User: A lysine on one of the target's helices meets both an aspartate and a phenylalanine of my starting nanobody. The target is an OmpH family outer membrane protein from Bacteroidota.

Target: MKKLLKVALVALCFLSVGNFAKAQSKIGYINFDGLIGQMPEAKTVKSQLDIYSKQFTDQLAAMQTELQNKGQEFQKTQASMTDAVRSAKQAELQDIQKRMQDYNTNAQQKFEEKSNELIKPLSDKAHTAVEAVAKEKGYTYVVNSAQTQFIVAPVTDDLMEAVKAKLGIK

Starting nanobody: QVKLEESGGGLVQAGGSLRLSCAASGSTFLIDNTGWFRQAPGKEREFVADIDRLFGTTYYADSVKGRFTIYRDNYKNTVYLQMNSLKPEDTAVYYCNAYISALDKDYWGQGTQVTVSS

Predicted starting complex, target first:
Amino acid sequence: MKKLLKVALVALCFLSVGNFAKAQSKIGYINFDGLIGQMPEAKTVKSQLDIYSKQFTDQLAAMQTELQNKGQEFQKTQASMTDAVRSAKQAELQDIQKRMQDYNTNAQQKFEEKSNELIKPLSDKAHTAVEAVAKEKGYTYVVNSAQTQFIVAPVTDDLMEAVKAKLGIK
Amino acid sequence: QVKLEESGGGLVQAGGSLRLSCAASGSTFLIDNTGWFRQAPGKEREFVADIDRLFGTTYYADSVKGRFTIYRDNYKNTVYLQMNSLKPEDTAVYYCNAYISALDKDYWGQGTQVTVSS
């Protein structure tokens, strides 16, 4: 009886030790940007951004043509200009350059805003899939490896294939 | 318009490393892909590596997989090619390339020489 009780107590200790393993933090990782880029919707986002950006390419091309034409005319005729005319033409060229720089800055901001708007549904869908896989596989944290360069990272903690499967990506 | 400036080429011994840089200026938000091509003497220009601006997806030629890494600095409009375990066969002029889909147009840098000695 005492020997059987001692064996039962040791067995209970082993069972209790097993329960502590689940308290440990588990860190997964995924190239989140790469995941979004592999979603079928990513092609549509690229197409929509190409269409949206045509206004910028057309306007910048028009400004570049204006600058190039007026710059060439200035180069051909500057020696025959009075000082006053030369200064006025130089100021005109500088104004065109400044307007191009200002337009480019504004166009970049509008492009980034539109890009973020179009990507958000994809990002939300990908985030939900990552959360589901993390819960299923017992990960406490998932790091975006597009933004973090790991010195050491186990291949088994890469969630890419599991998350792609959740999203129905081949 | 986009302008590309390469740097980081040079002479290195086999097994050594170099990092190439490609700085882009102009309407850089329009670039879809930035990458690297190379041309050895007497050979045609060949693809090395490429990175998608929007999602950061990378592509590599088979001859450089596992040795070369392409990456970007989101703040500097710069794309890098880290070249490790260099071989004499990697000797070439390396050209930066940027593609703008909205224009269906490629832009090229002037090239940077990489020479790998035995």

What surrounds that lysine?

Expert: Numbering sequentially along each chain, it is target Lys46, which meets Asp52 and Phe55 in the binder's CDR2 loop. CDR1 reaches target Asn104 and Phe111, while CDR3 lies by target Asp50 and Thr57. Every structure and effect on binding here is computed rather than measured.

User: The first step changes binder serine 27 to threonine, phenylalanine 29 to lysine, leucine 54 to valine and serine 101 to tyrosine. Would it bind better or worse?

Expert: Far worse, by prediction. Originally, binder Phe29 rests against target Phe56, Ala107, Gln108 and Phe111, a largely nonpolar patch that probably suits lysine poorly. The variant cannot be placed reliably, however, and no single replacement can be blamed.

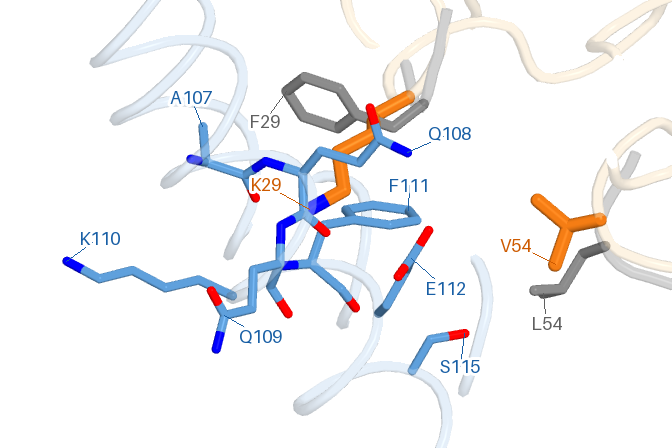
Phenylalanine 29 to lysine and leucine 54 to valine are overlaid on the earlier pose near target Phe111 and Ser115, with old side chains gray, new ones orange and target residues blue. Throughout, dashed lines are the polar contacts of just the one model drawn; some don't hold up in repeat predictions, and the text doesn't count them.

User: Would you expect leucine 30 to phenylalanine, aspartate 32 to glutamate, phenylalanine 55 to isoleucine and alanine 102 to leucine to loosen the hold?

Expert: Yes, the predicted hold loosens greatly. Binder Phe55 starts out nestled among target Ile36, Gly37, Ala42, Lys46 and Ile119. Losing that fit may matter, but there is no trustworthy new structure to inspect.

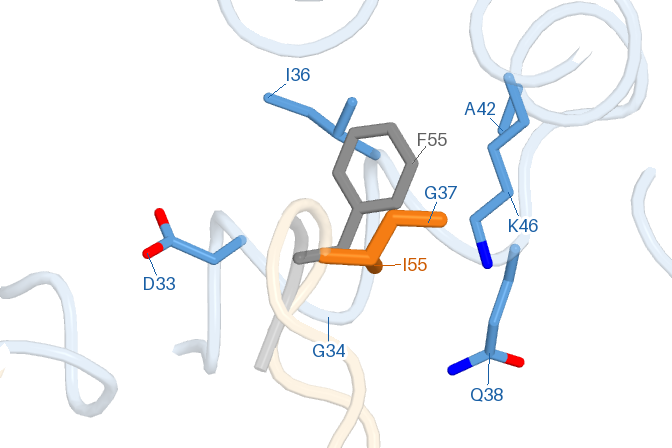
Phenylalanine 55 to isoleucine is overlaid on the earlier pose beside target Ile36, Gly37 and Ala42.

User: What would you anticipate from serine 101 to glutamine alone?

Expert: A steep predicted decline. Binder Ser101 hydrogen-bonds to target Asp50. Glutamine may be too long to do the same, though the variant's placement is uncertain.

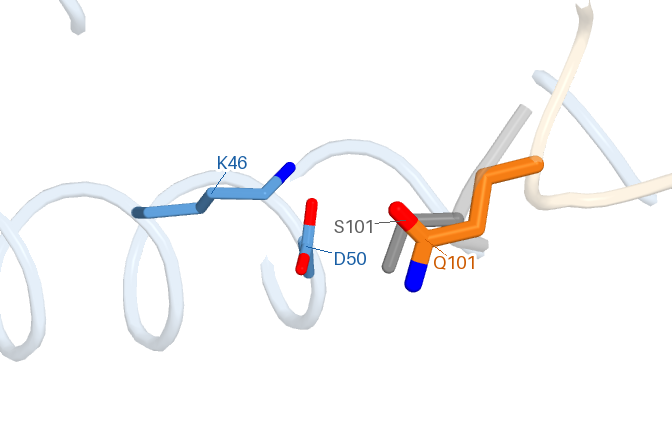
Serine 101 to glutamine is shown with target Lys46 and Asp50.

User: If built, would phenylalanine 55 to histidine beat the starting design?

Expert: Probably not; it is predicted to fall far short. No dependable pose emerges. Histidine keeps a ring, but a smaller, more polar one, presumably a poor match for target Ile36 and Ile119.

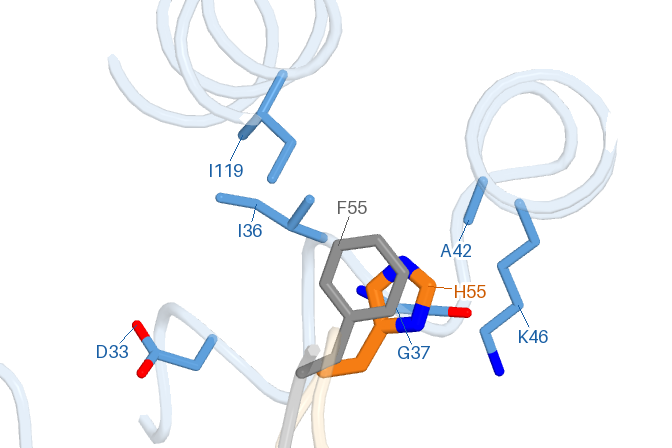
Phenylalanine 55 to histidine is overlaid on the earlier pose among target Ile36, Ala42 and Ile119.

User: Is binding better or worse with glycine 26 to arginine, serine 27 to glycine, phenylalanine 55 to leucine and serine 101 to aspartate?

Expert: Much worse, as computed. The binder gives up Phe55's ring and the side chain of Ser27, a residue that hydrogen-bonds to target Asn104, and may be repelled by target Asp50. These remain guesses without a reliable pose.

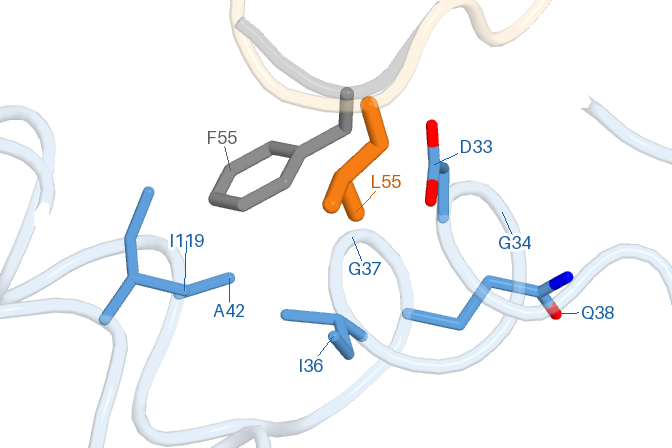
Phenylalanine 55 to leucine is overlaid on the earlier pose near target Ile36, Gly37 and Ile119.

User: Would phenylalanine 55 to asparagine loosen the hold?

Expert: Yes, the modelled hold loosens. The binder sits differently, and its Asn55 finds no lasting partner. A small amide apparently cannot replace the nonpolar ring.

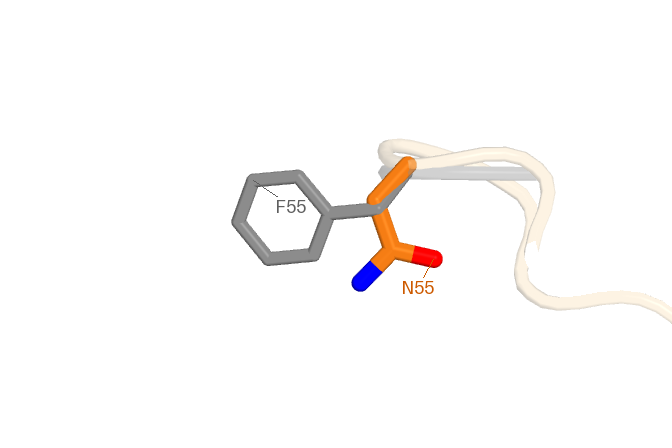
Phenylalanine 55 to asparagine is shown with the old binder overlaid on the new pose.

User: What outcome would you expect from phenylalanine 29 to tryptophan?

Expert: A predicted improvement. Binder Trp29 keeps the packing against target Phe56, Ala107, Gln108 and Phe111 and adds a hydrogen bond to Asn104. That plausibly outweighs binder Leu54 slipping off target Leu49. This becomes the best design so far.

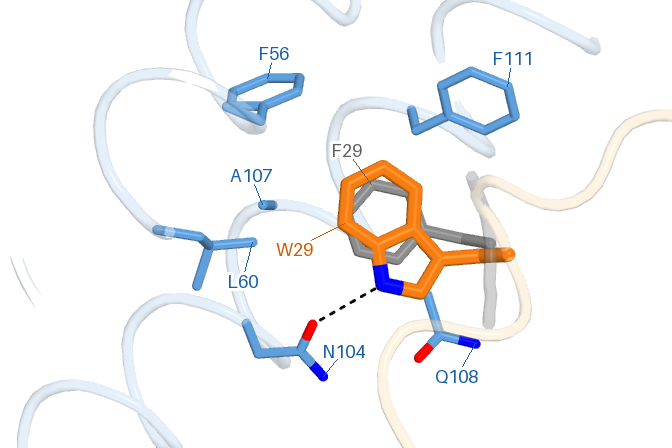
Phenylalanine 29 to tryptophan is shown among target Phe56, Asn104 and Phe111.

User: Would lysine 105 to arginine beat that design?

Expert: Probably not; they are predicted to be even. Neither side chain at this CDR3 position steadily touches the target, so the binder keeps Lys105.

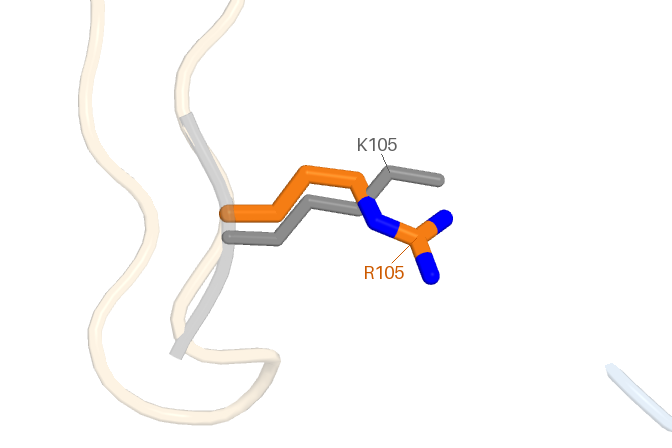
Lysine 105 to arginine is shown with no target residue close enough to draw.

User: Would alanine 102 to lysine bind better or worse?

Expert: Worse, by prediction. Binder Ala102 only grazes the target, whereas lysine forms a salt bridge with target Asp50, hydrogen-bonds to Ser53 and leans on Thr57. Binder Leu54 also regains target Leu49. But binder Ser101 loses its bond to Asp50, so the lysine may displace a better partner.

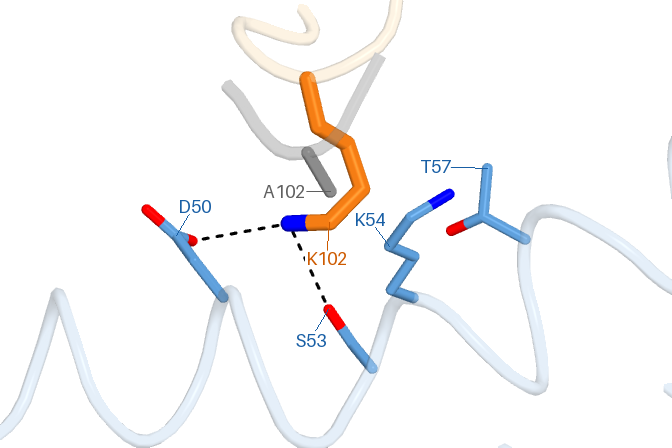
Alanine 102 to lysine is shown beside target Asp50, Ser53 and Thr57.

User: Would you expect leucine 54 to tryptophan to weaken the grip?

Expert: Yes, the computed grip weakens. This CDR2 residue trades target Ile119 for Lys46 and Phe111. The bulky ring perhaps cannot settle where leucine does.

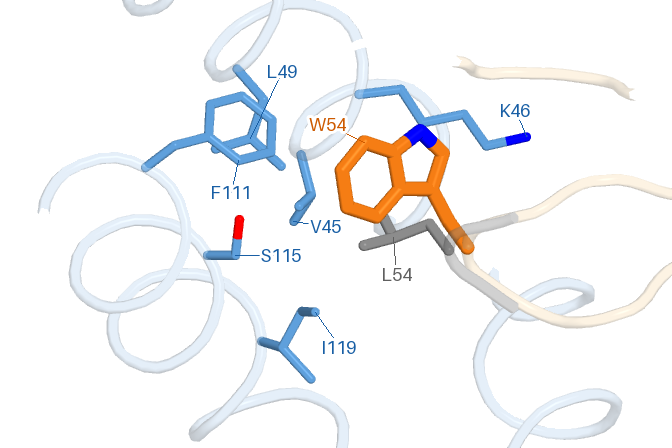
Leucine 54 to tryptophan is shown with target Lys46, Phe111 and Ile119.

User: What would you anticipate from the binder's threonine 57 to leucine?

Expert: An improvement in predicted binding. Threonine at this CDR2 position has no steady partner, while leucine lies against target Gly34, Gly37 and Gln38. Glycines leave a helix surface open, which a longer nonpolar side chain can plausibly cover. Leu57 joins Trp29 in the best design so far.

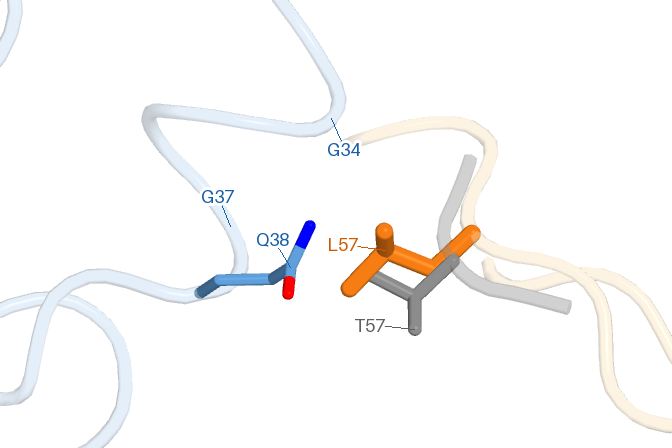
Threonine 57 to leucine is shown against target Gly34, Gly37 and Gln38.

User: Assuming phenylalanine 55 to arginine were built, would it come out ahead?

Expert: Probably not; the prediction puts it far behind. Of the ring's target neighbours, arginine keeps only Gly37. Target Lys46 switches from binder Asp52 to Asp32 and Ser101, which seemingly cannot repay the lost packing.

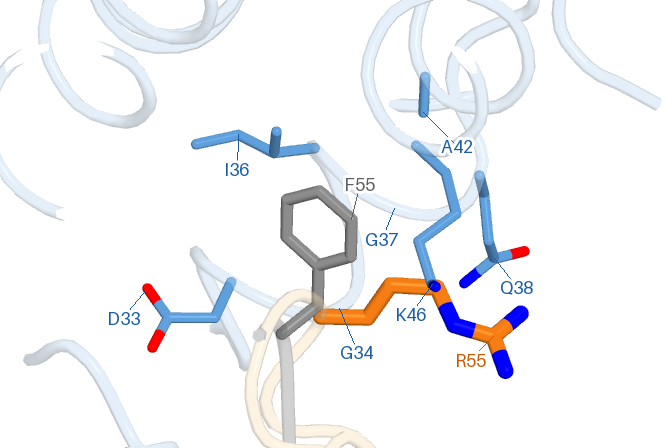
Phenylalanine 55 to arginine is shown near target Gly37, Ala42 and Lys46.

User: Is a step combining leucine 30 to arginine, phenylalanine 55 to tryptophan, serine 101 to glutamine and leucine 103 to isoleucine better or worse?

Expert: Worse, as modelled. Binder Trp55 keeps most of the old packing, reaches target Val45 and makes a backbone hydrogen bond to Gly34. Yet target Lys46 leaves binder Asp52 for Asp32 and Gln101, and position 101 no longer bonds to target Asp50. Binder Arg30 still rests on target Thr57, while Ile103 only brushes it. The cost cannot be assigned to one replacement.

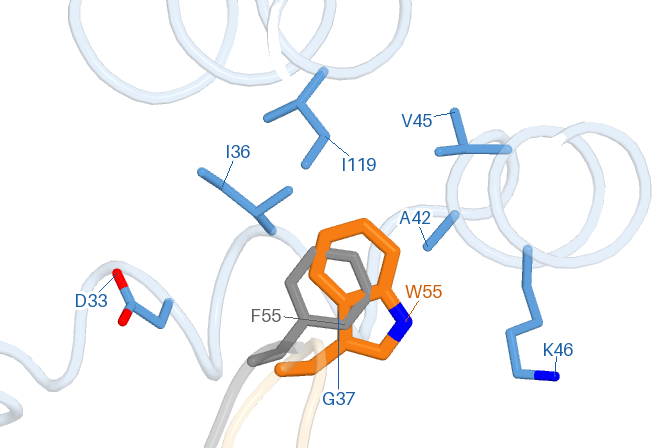
Phenylalanine 55 to tryptophan is shown among target Ile36, Val45 and Ile119.

User: Would arginine 53 to glutamate, leucine 54 to tyrosine, leucine 57 to valine and alanine 102 to leucine loosen the hold?

Expert: Yes, sharply, in the prediction. Binder Tyr54 gains a hydrogen bond to target Ser115, and binder Leu102 presses against target Asp50 and Ser53. However, the binder's Val57 and Glu53 lose touch with the target, and its Ser101 releases Asp50. Those losses may outweigh the gains.

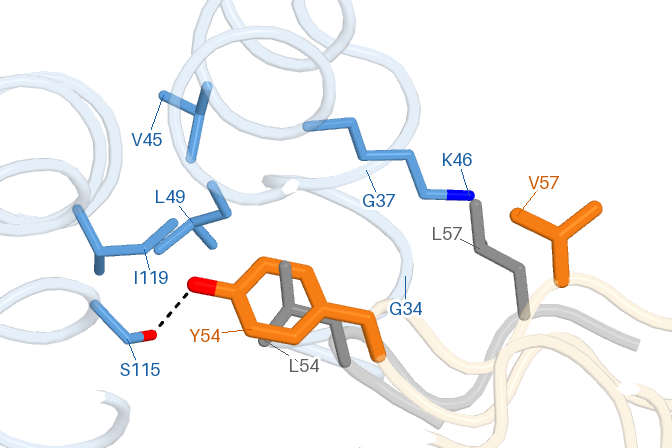
Leucine 54 to tyrosine and leucine 57 to valine are shown with target Gly37, Leu49 and Ser115.

User: What would you expect from aspartate 52 to arginine?

Expert: A large predicted decline. The salt bridge to target Lys46 disappears, and the now matching charges probably repel. The binder shifts, taking its Phe55 off target Lys46 and its Leu57 off target Gln38.

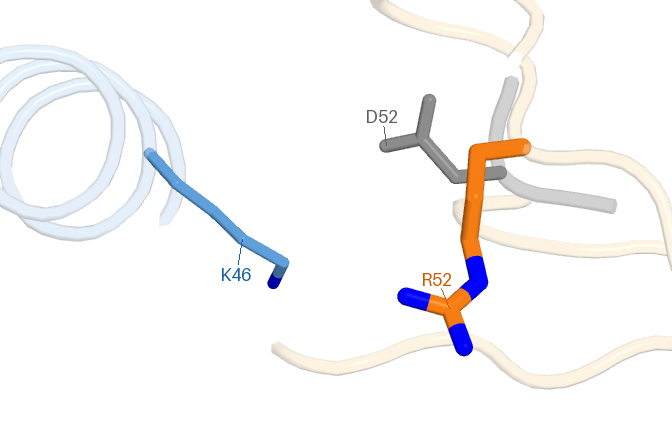
Aspartate 52 to arginine is shown with target Lys46.

User: Would tryptophan 29 to phenylalanine, aspartate 32 to asparagine, alanine 102 to serine and leucine 103 to alanine beat the best design so far?

Expert: Most likely yes, by prediction. Binder Asp32 sits near the equally negative target Asp50, and asparagine turns that encounter into a hydrogen bond. Binder Ser102 settles against target Ser53 and Thr57, and Ala103 still reaches that threonine. Binder Phe29 lacks tryptophan's contacts with target Phe56 and Asn104. Relief of repulsion is a plausible cause, though no variant isolates it. The whole set carries forward.

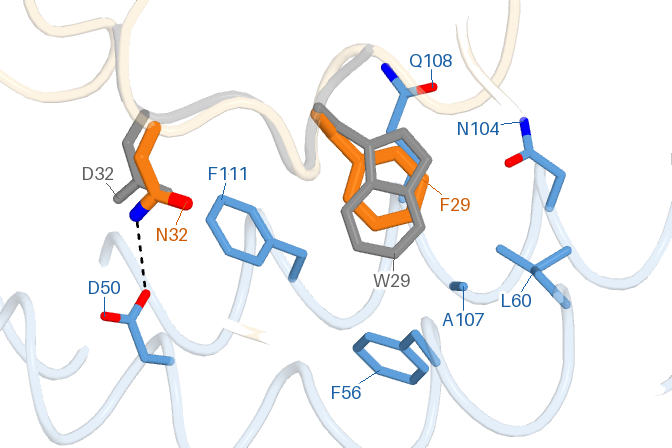
Tryptophan 29 to phenylalanine and aspartate 32 to asparagine are shown with target Asp50, Asn104 and Phe111.

User: Would phenylalanine 55 to leucine, on its own, bind better or worse?

Expert: Far worse, as computed. Leucine keeps target Lys46 and Ile119 but loses Ile36, Gly37, Ala42 and the backbone bond to Gly34. Elsewhere, binder Phe29 regains target Phe56 and binder Ala103 leaves target Thr57. Being nonpolar appears insufficient without the ring's shape.

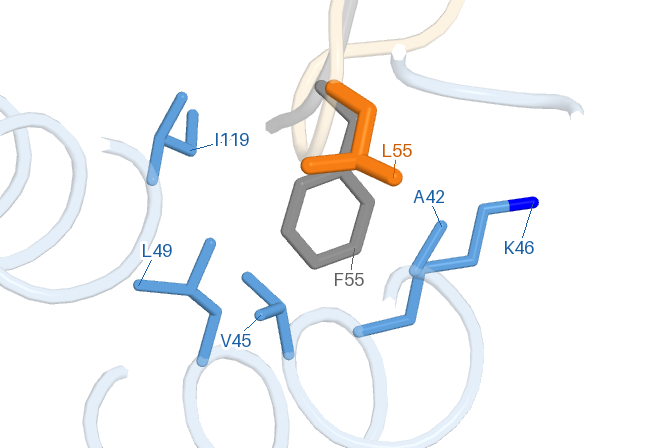
Phenylalanine 55 to leucine is shown near target Ala42, Lys46 and Ile119, with the old binder overlaid on the new pose.

User: Which design is best overall?

Expert: The one carrying aspartate 32 to asparagine, threonine 57 to leucine, alanine 102 to serine and leucine 103 to alanine. It is predicted to bind far better than the start, with a confidently modelled interface that also pairs binder framework Arg72 with target Asp33.

Its sequence: QVKLEESGGGLVQAGGSLRLSCAASGSTFLINNTGWFRQAPGKEREFVADIDRLFGLTYYADSVKGRFTIYRDNYKNTVYLQMNSLKPEDTAVYYCNAYISSADKDYWGQGTQVTVSS

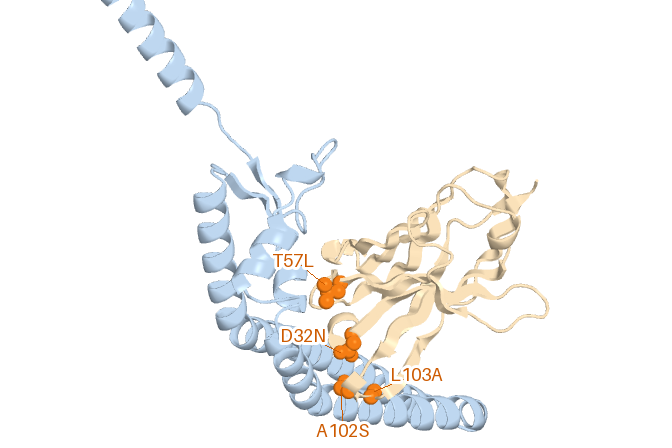
The whole final complex shows the target in pale blue, the binder in pale orange and side chains that differ from the start as orange spheres.

User: What does this target want from a binder?

Expert: In CDR2, the predictions favor phenylalanine at 55, where every variant carrying a substitute fares worse. They also favor aspartate at 52 facing target Lys46, leucine at 54 against target Ile119, and leucine at 57 over the target's helix glycines.

In CDR1, they favor an aromatic ring at 29 beside target Phe111, with tryptophan ahead when compared alone, and probably a neutral hydrogen-bonding residue at 32 near target Asp50. In CDR3, they favor Ser101 for that same aspartate, with small residues at 102 and 103 supported as part of a combination.

They argue against positive charge at binder position 52, long side chains at 101 or 102, and new contacts that cost the existing bonds to target Lys46 and Asp50.